# Editing an antibody Fv against a DUF952 protein

The target is a DUF952 domain-containing protein from Algimonas.

Target sequence: MPIDPTPTPSEPAFIYKIFSPADWATFQCDGLTHGSVLDQTDGFIHFSTIGQLQGTLDRHYATAAQIVLAEIDRTALNGSELCWESSRGGALFPHLYGSLPRSALRRHWILRPGSDGRYDVSAIG

Starting Fv, numbered sequentially along each chain: VH: QVQLVESGGGVVQPGRSLRLSCAASGFTFSNYLMHWVRQAPGKGLEWVALIYYDGSKKYYSDSVKGRFTISRDNSKNTLYLQLKSLRPDDTAVYYCVGIQVTFVVYSTYHWGQGTLVTVSS VL: DIQMTQSPSSLSASIGDRVTITCRASRHIMDDVNWYQHKPGRAPKLLIYEADTLEAGVPSRFSGSGSGTDFTFTISSLQPEDFATYYCQQDYLDNWAFGGGTKVDIK

The two are predicted to dock like this:
Amino acid sequence: MPIDPTPTPSEPAFIYKIFSPADWATFQCDGLTHGSVLDQTDGFIHFSTIGQLQGTLDRHYATAAQIVLAEIDRTALNGSELCWESSRGGALFPHLYGSLPRSALRRHWILRPGSDGRYDVSAIG
Amino acid sequence: QVQLVESGGGVVQPGRSLRLSCAASGFTFSNYLMHWVRQAPGKGLEWVALIYYDGSKKYYSDSVKGRFTISRDNSKNTLYLQLKSLRPDDTAVYYCVGIQVTFVVYSTYHWGQGTLVTVSS
Amino acid sequence: DIQMTQSPSSLSASIGDRVTITCRASRHIMDDVNWYQHKPGRAPKLLIYEADTLEAGVPSRFSGSGSGTDFTFTISSLQPEDFATYYCQQDYLDNWAFGGGTKVDIK
Repeated sequence: MPIDPTPTPSEPAFIYKIFSPADWATFQCDGLTHGSVLDQTDGFIHFSTIGQLQGTLDRHYATAAQIVLAEIDRTALNGSELCWESSRGGALFPHLYGSLPRSALRRHWILRPGSDGRYDVSAIG
Repeated sequence: QVQLVESGGGVVQPGRSLRLSCAASGFTFSNYLMHWVRQAPGKGLEWVALIYYDGSKKYYSDSVKGRFTISRDNSKNTLYLQLKSLRPDDTAVYYCVGIQVTFVVYSTYHWGQGTLVTVSS
Repeated sequence: DIQMTQSPSSLSASIGDRVTITCRASRHIMDDVNWYQHKPGRAPKLLIYEADTLEAGVPSRFSGSGSGTDFTFTISSLQPEDFATYYCQQDYLDNWAFGGGTKVDIK
């Protein structure tokens, strides 16, 4: 009763960007990205935490034949440009108000849907 | 047993000020995003303002920008809305709405019962 | 800012009817739409979040669908307790927006 399970908002060290193969190729070629068309319309690059990733893939990438998943070192980004903003019922999502440099990229995976049509990211991280 | 209880509503003349409070209990208030939503008589729901769990960000609807100020005191588990330069069309029931922030899962919105503000001569 | 255009503004229906309400966002908002039920003298009640997911304890006769800009809310078989005003709401951005509401009246 006196123990309050205070979930102090603790920003994860790693955040994730889902790329189309075309956007990935452009990112590698240019050494930076301004995000997808949706990101540019919104004015910031959308990322996911590891815990948000499966939901994002299931809801918004169900018809994609292939994606590239990029693991980004949050501490390599400009802290004044990275904002944690609420969406979808109080979830804080990492939003980058700036470009994503390739130097922040830690790892990547080229992923295809499994036999059930879903991307499996349970082994990531 | 999350509880949100609004207070401070009443009848005021146009041009006057009023401060609404929302007292929170049954949860860790400092982990909650807090909104105000209002409903004028015979009208629909209208979003008014948002303040982040640590007070770092505040957003306002265009209808209240420059006149209303949202604030919070996490040590008192209380959300505030300062209403300045009140107009008759600010007459409404004002609800506080809260949701726990997370980096992974979504939670549900919690609503108070509302407090009535009436702006009339 | 994102605007939510809800239709119809009101409808009359009988117990057992299928009720359909639509909401259009002024821009693409993925599936970040919530649906609320509101009865006089009570706080709004969340029924559906993320366009199509039922809130805990909400009867299965309520459903939602859509993504992008066009969203639909359905009551499959209207019950006496379902006469209320229904609102769509976007939480894609921090500055929320509600639809204008749909009052569902008894015929």

All structures and effects described here are computed predictions, not measurements.

## Trial 1

The edits are heavy-chain T28F and light-chain R27H. Thr28, in CDR-H1, rests against target Thr6, while Arg27, in CDR-L1, forms a salt bridge with target Asp42. From what the model says, the pair likely leaves binding unchanged, so the starting design remains the incumbent, the best so far.

Phe28 finds no lasting partner, and His27 hydrogen-bonds to Asp42. Neither original contact seems essential.

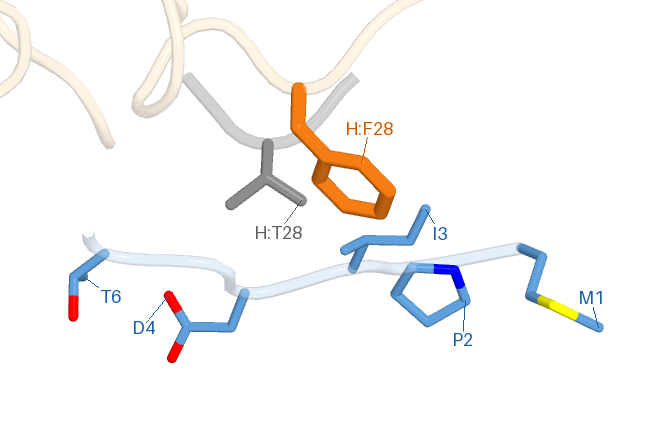
Heavy-chain T28F near target Asp4 and Thr6, with the old side chain gray, the new one orange and target residues blue. Each close-up shows one of several predicted models, with close polar atoms joined by dashes; the text goes by what most predictions agree on, which may be fewer bonds.

## Trial 2

Heavy-chain Y52A comes with light-chain Y92N. Tyr52, in CDR-H2, lies against target Glu85 and hydrogen-bonds to the Ser86 backbone. Tyr92, in CDR-L3, leans on and hydrogen-bonds to target Asp42, while its backbone binds Ser87. The variant's predicted affinity is far below the incumbent's.

No reliable bound structure emerges. Removing two rings that both pack and hydrogen-bond is plausibly costly, though their shares cannot be separated.

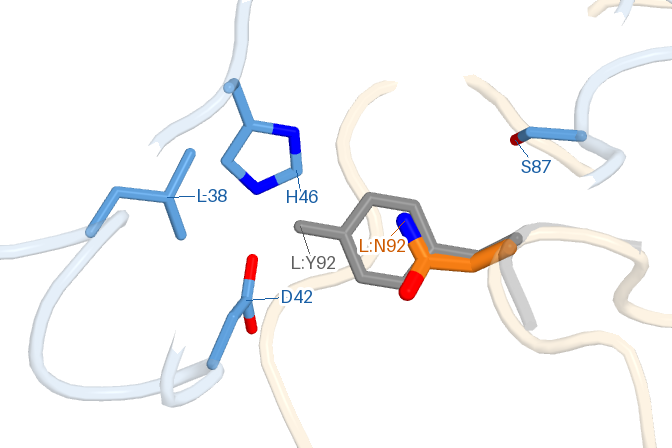
Light-chain Y92N, laid onto the earlier pose, with target Asp42, His46 and Ser87.

## Trial 3

Heavy-chain Y52N replaces the same tyrosine, alongside light-chain D91T. Asp91, in CDR-L3, lies against target Arg88 and hydrogen-bonds along the Ser87–Gly89 stretch. The pair is predicted to be strongly unfavorable for binding.

The model cannot place this variant confidently. Losing Tyr52 is again a suspect, but neutral, branched threonine may also fit poorly beside Arg88.

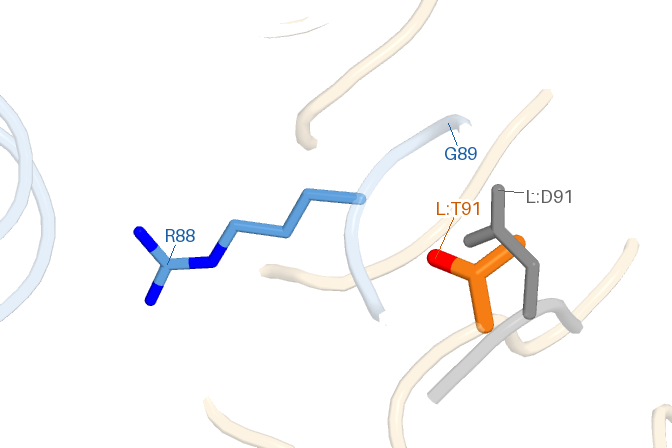
Light-chain D91T with target Arg88 and Gly89.

## Trial 4

Heavy-chain T102Q and Y109K both fall in CDR-H3. Thr102 pairs its backbone with target Gly90 and Leu92 and touches Ala91, while Tyr109 covers target Gly89. In terms of binding, these edits presumably make the design inferior to the incumbent.

Gln102 keeps only the Leu92 bond, and Lys109 merely grazes Gly89. Long, flexible side chains may cover this glycine-rich surface less well than threonine and a flat ring.

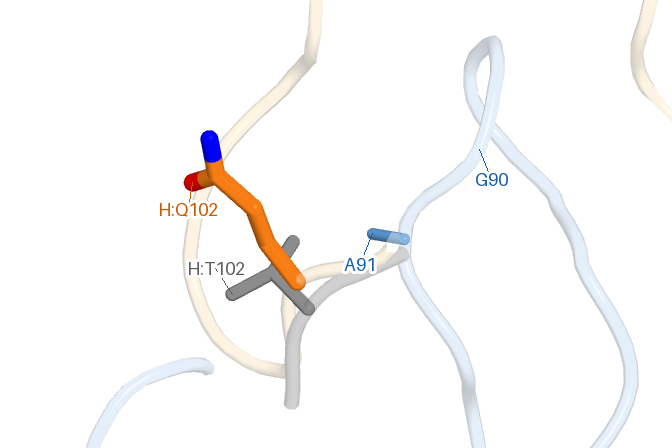
Heavy-chain T102Q with target Gly90 and Ala91.

## Trial 5

Heavy-chain F103D joins light-chain D32L. Phe103, in CDR-H3, nestles among target Pro9, Ser10, Glu11, Pro12, Trp84 and Leu92, its backbone bonding to Thr49 and Gln52. Asp32, in CDR-L1, hydrogen-bonds to target Ser87 and forms a salt bridge with Arg88. Binding drops, per the model.

Asp103 only brushes the target, and Leu32 touches Arg88 but loses both polar links. A small charged group is probably a poor filling for the largely nonpolar pocket, although either edit could contribute.

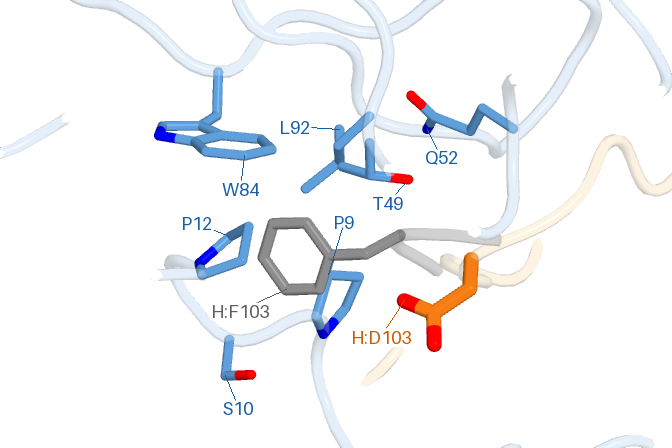
Heavy-chain F103D with target Pro9, Pro12, Trp84 and Leu92.

## Trial 6

Heavy-chain I99P and Y106K alter two CDR-H3 residues that rest on target Gly89, with Ile99 also reaching Gly90. From what the model says, the pair likely diminishes binding severely.

There is no trustworthy structure to inspect. Proline could distort the loop, and lysine could bring a positive charge close to target Arg88.

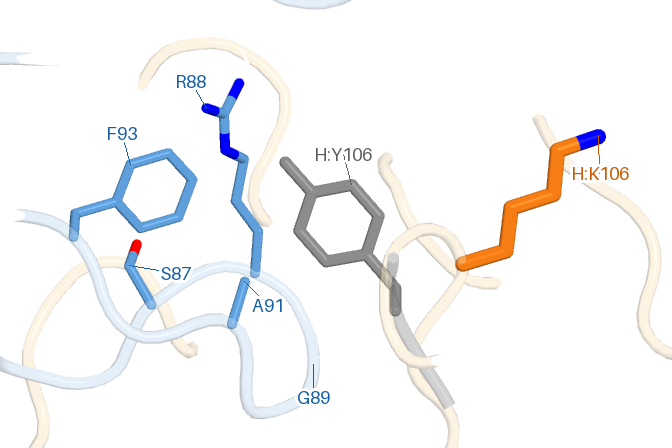
Heavy-chain Y106K, laid onto the earlier pose, with target Arg88, Gly89 and Ala91.

## Trial 7

Heavy-chain Y106A and light-chain Y92K replace the tyrosines facing target Gly89 and Asp42, respectively. The variant's computed affinity is lower than the incumbent's.

Ala106 still touches Gly89, and Lys92 forms a salt bridge with Asp42. The new charge pair apparently cannot make up for losing two aromatic surfaces.

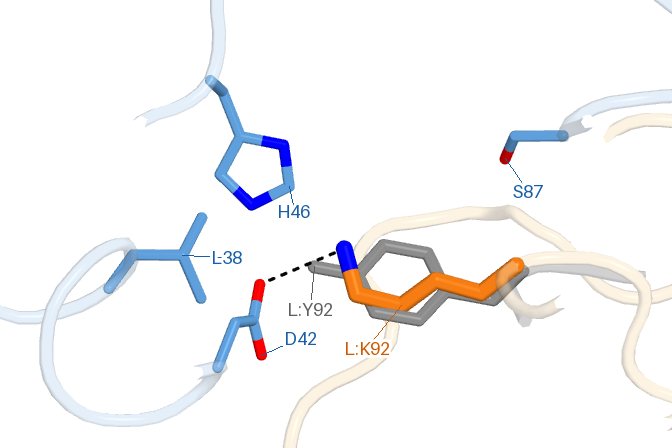
Light-chain Y92K with target Asp42, His46 and Ser87.

## Trial 8

Heavy-chain F103Y adds a hydroxyl to the ring in the target's Pro9, Pro12, Trp84 and Leu92 pocket. Light-chain D94N alters a CDR-L3 aspartate that hydrogen-bonds to target Ser86 but sits near negatively charged Glu85. The pair is predicted to favor binding, and this variant becomes the incumbent.

Tyr103 keeps every pocket contact, and Asn94 bonds to the Ser86 backbone. Relief of charge repulsion is a reasonable explanation, though neither edit is tested alone.

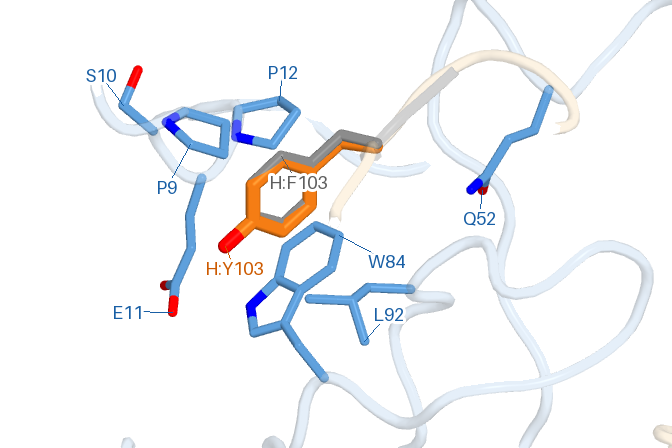
Heavy-chain F103Y with target Pro9, Pro12, Trp84 and Leu92.

## Trial 9

The edits are heavy-chain L33W and V104K. Leu33, in CDR-H1, lightly touches target Ser86, Gly90 and Leu92, while Val104, in CDR-H3, sits against helical target Gly51. For binding, the variant is presumably far inferior to the incumbent.

The model settles on no convincing complex. Both replacements are larger, so crowding may be responsible, as may the added charge.

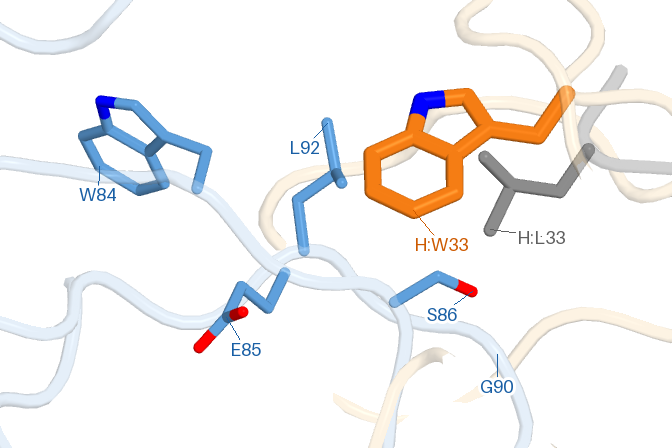
Heavy-chain L33W with target Ser86, Gly90 and Leu92.

## Trial 10

Light-chain Y92E is the only edit. In the incumbent, Tyr92 hydrogen-bonds to target Asp42 and lies against both Asp42 and His46. Modelled binding falls sharply.

Glu92 retains just the backbone bond to target Ser87. It gives up the ring's packing and hydrogen-bond donor, and probably repels Asp42. This isolates Tyr92 as important, consistent with the poorer variants carrying asparagine or lysine here.

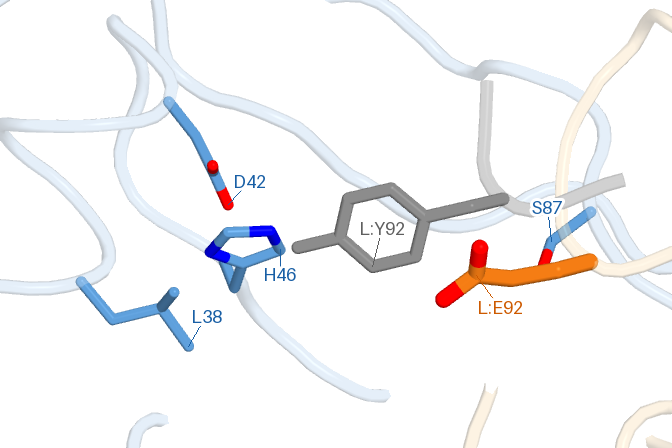
Light-chain Y92E with target Asp42, His46 and Ser87.

## Trial 11

Heavy-chain N31Y accompanies light-chain D32E. Asn31, in CDR-H1, hydrogen-bonds to target Thr8, while Asp32 bonds to target Ser87 and rests on Arg88. From what the model says, the pair likely weakens binding.

Tyr31 trades its hydrogen bond for contact with target Pro7. Glu32 gains a salt bridge with Arg88 but, like leucine earlier, loses Ser87. That short polar link may matter more than charge, though the Asn31 edit clouds the comparison.

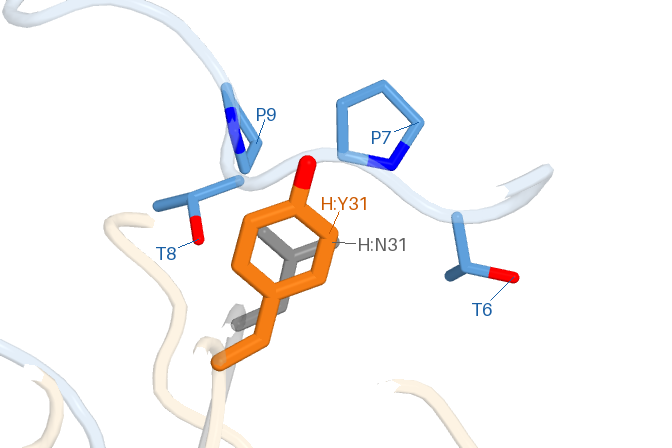
Heavy-chain N31Y with target Thr6, Pro7, Thr8 and Pro9.

## Trial 12

Heavy-chain V105N changes a CDR-H3 valine that scarcely reaches target Ala91. The variant's predicted affinity is higher, making it the incumbent.

Asn105 makes only glancing contacts with target Gly51, Gln52, Arg88, Gly89 and Ala91, while heavy-chain Tyr109 picks up Gly90. An amide may suit these polar surroundings better than valine, but the contacts do not clearly explain the gain.

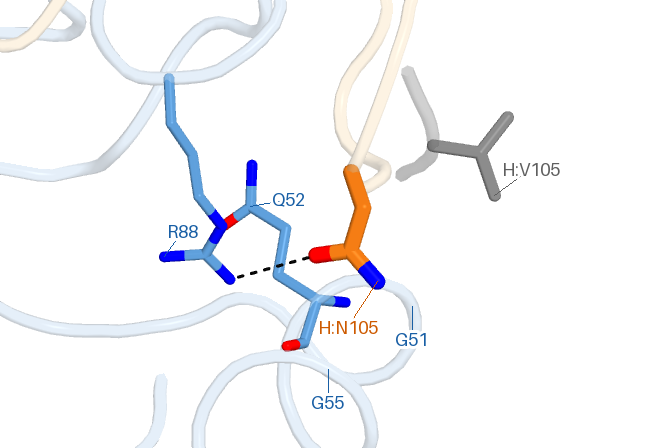
Heavy-chain V105N with target Gly51, Gln52, Gly55 and Arg88.

## Trial 13

Heavy-chain L33D comes with light-chain T53S. Leu33 now rests on target Leu92, and Thr53, in CDR-L2, just brushes target Arg59. The predicted effect on binding is highly unfavorable.

No dependable structure results. Putting a charge against Leu92 seems likelier to hurt than trimming threonine. Together with the tryptophan variant, this hints that position 33 needs a medium-sized nonpolar residue.

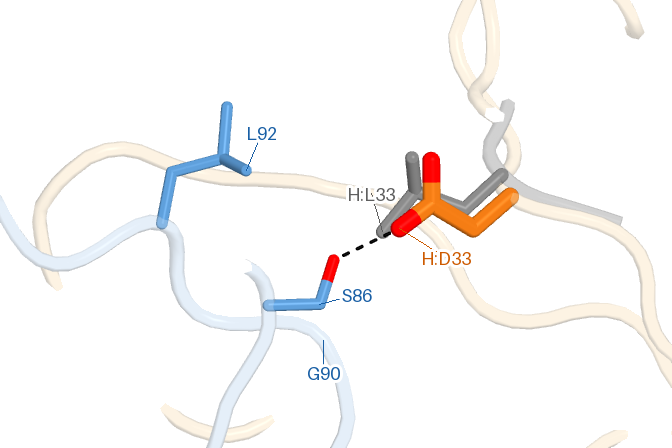
Heavy-chain L33D with target Ser86, Gly90 and Leu92.

## Trial 14

Light-chain E50D shortens a CDR-L2 glutamate that forms a salt bridge with target Arg88 and bonds through its backbone to target Arg59. In binding, the variant is presumably on par with the incumbent, which stays.

Asp50 loses the salt bridge but keeps the backbone bond and touches both arginines. A nearby negative charge may be enough.

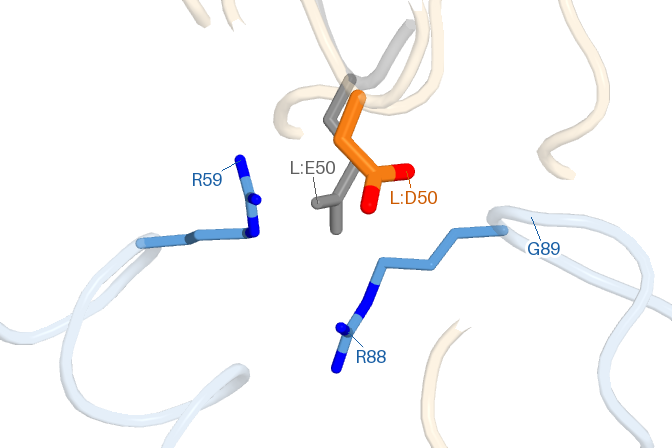
Light-chain E50D with target Arg59, Arg88 and Gly89.

## Trial 15

Heavy-chain Y32H alters a CDR-H1 residue with no persistent target contact. Light-chain D32N neutralizes the aspartate that hydrogen-bonds to target Ser87 and rests on Arg88. Binding rises, per the model, and this variant becomes the incumbent.

His32 also lacks a steady partner, while Asn32 keeps both contacts. Nearby, light-chain Leu93 and Asn94 engage target Glu85, though some contacts elsewhere fade. The gain may come from this rearrangement, and cannot be assigned to either edit.

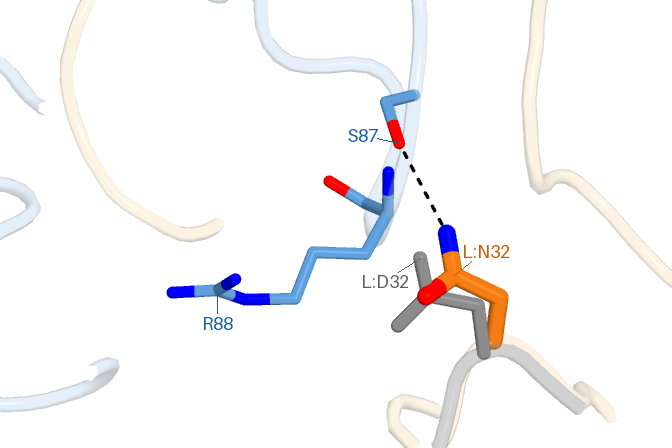
Light-chain D32N with target Ser87 and Arg88.

## The resulting design

The best design overall carries heavy-chain Y32H, F103Y and V105N with light-chain D32N and D94N. It is predicted to bind far better than the starting design, with a confidently modelled interface.

Final sequence: VH: QVQLVESGGGVVQPGRSLRLSCAASGFTFSNHLMHWVRQAPGKGLEWVALIYYDGSKKYYSDSVKGRFTISRDNSKNTLYLQLKSLRPDDTAVYYCVGIQVTYVNYSTYHWGQGTLVTVSS VL: DIQMTQSPSSLSASIGDRVTITCRASRHIMDNVNWYQHKPGRAPKLLIYEADTLEAGVPSRFSGSGSGTDFTFTISSLQPEDFATYYCQQDYLNNWAFGGGTKVDIK

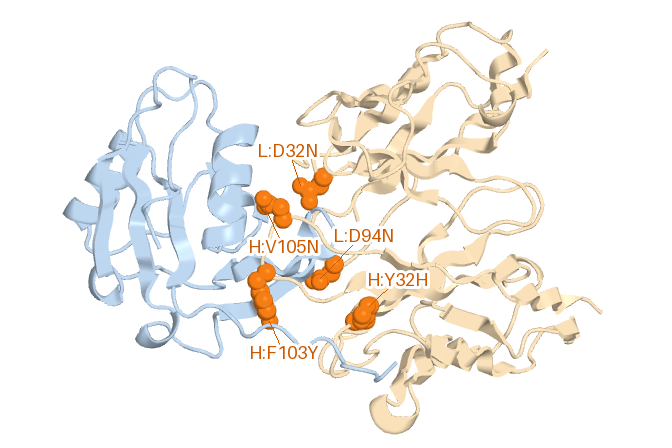
The final complex, with the target pale blue, the binder pale orange and side chains differing from the start as orange spheres.

## What this target wants

The predictions favor an aromatic ring at heavy-chain 103, filling the target pocket around Pro9, Pro12, Trp84 and Leu92, and tyrosine at light-chain 92, facing target Asp42.

Along the target's Trp84–Leu92 stretch, they favor keeping heavy-chain Tyr52, Leu33, Ile99, Thr102, Tyr106 and Tyr109, plus light-chain Asp91, although these are tested only in pairs. Small neutral amides suit the polar spots: heavy-chain Asn105, which hydrogen-bonds to target Arg88 in the final model, and probably light-chain Asn32 by target Ser87 and Asn94 by target Glu85. Acidic light-chain residues 31, 50 and 52 complement target Arg59, with either acid tolerated at 50.

The predictions argue against acids beside target Asp42 or Glu85, charges in the nonpolar pocket or against target Leu92, and bulky or positive replacements where the heavy chain meets the target's glycines. They also discourage giving up a packed ring or a short hydrogen bond merely to gain a salt bridge.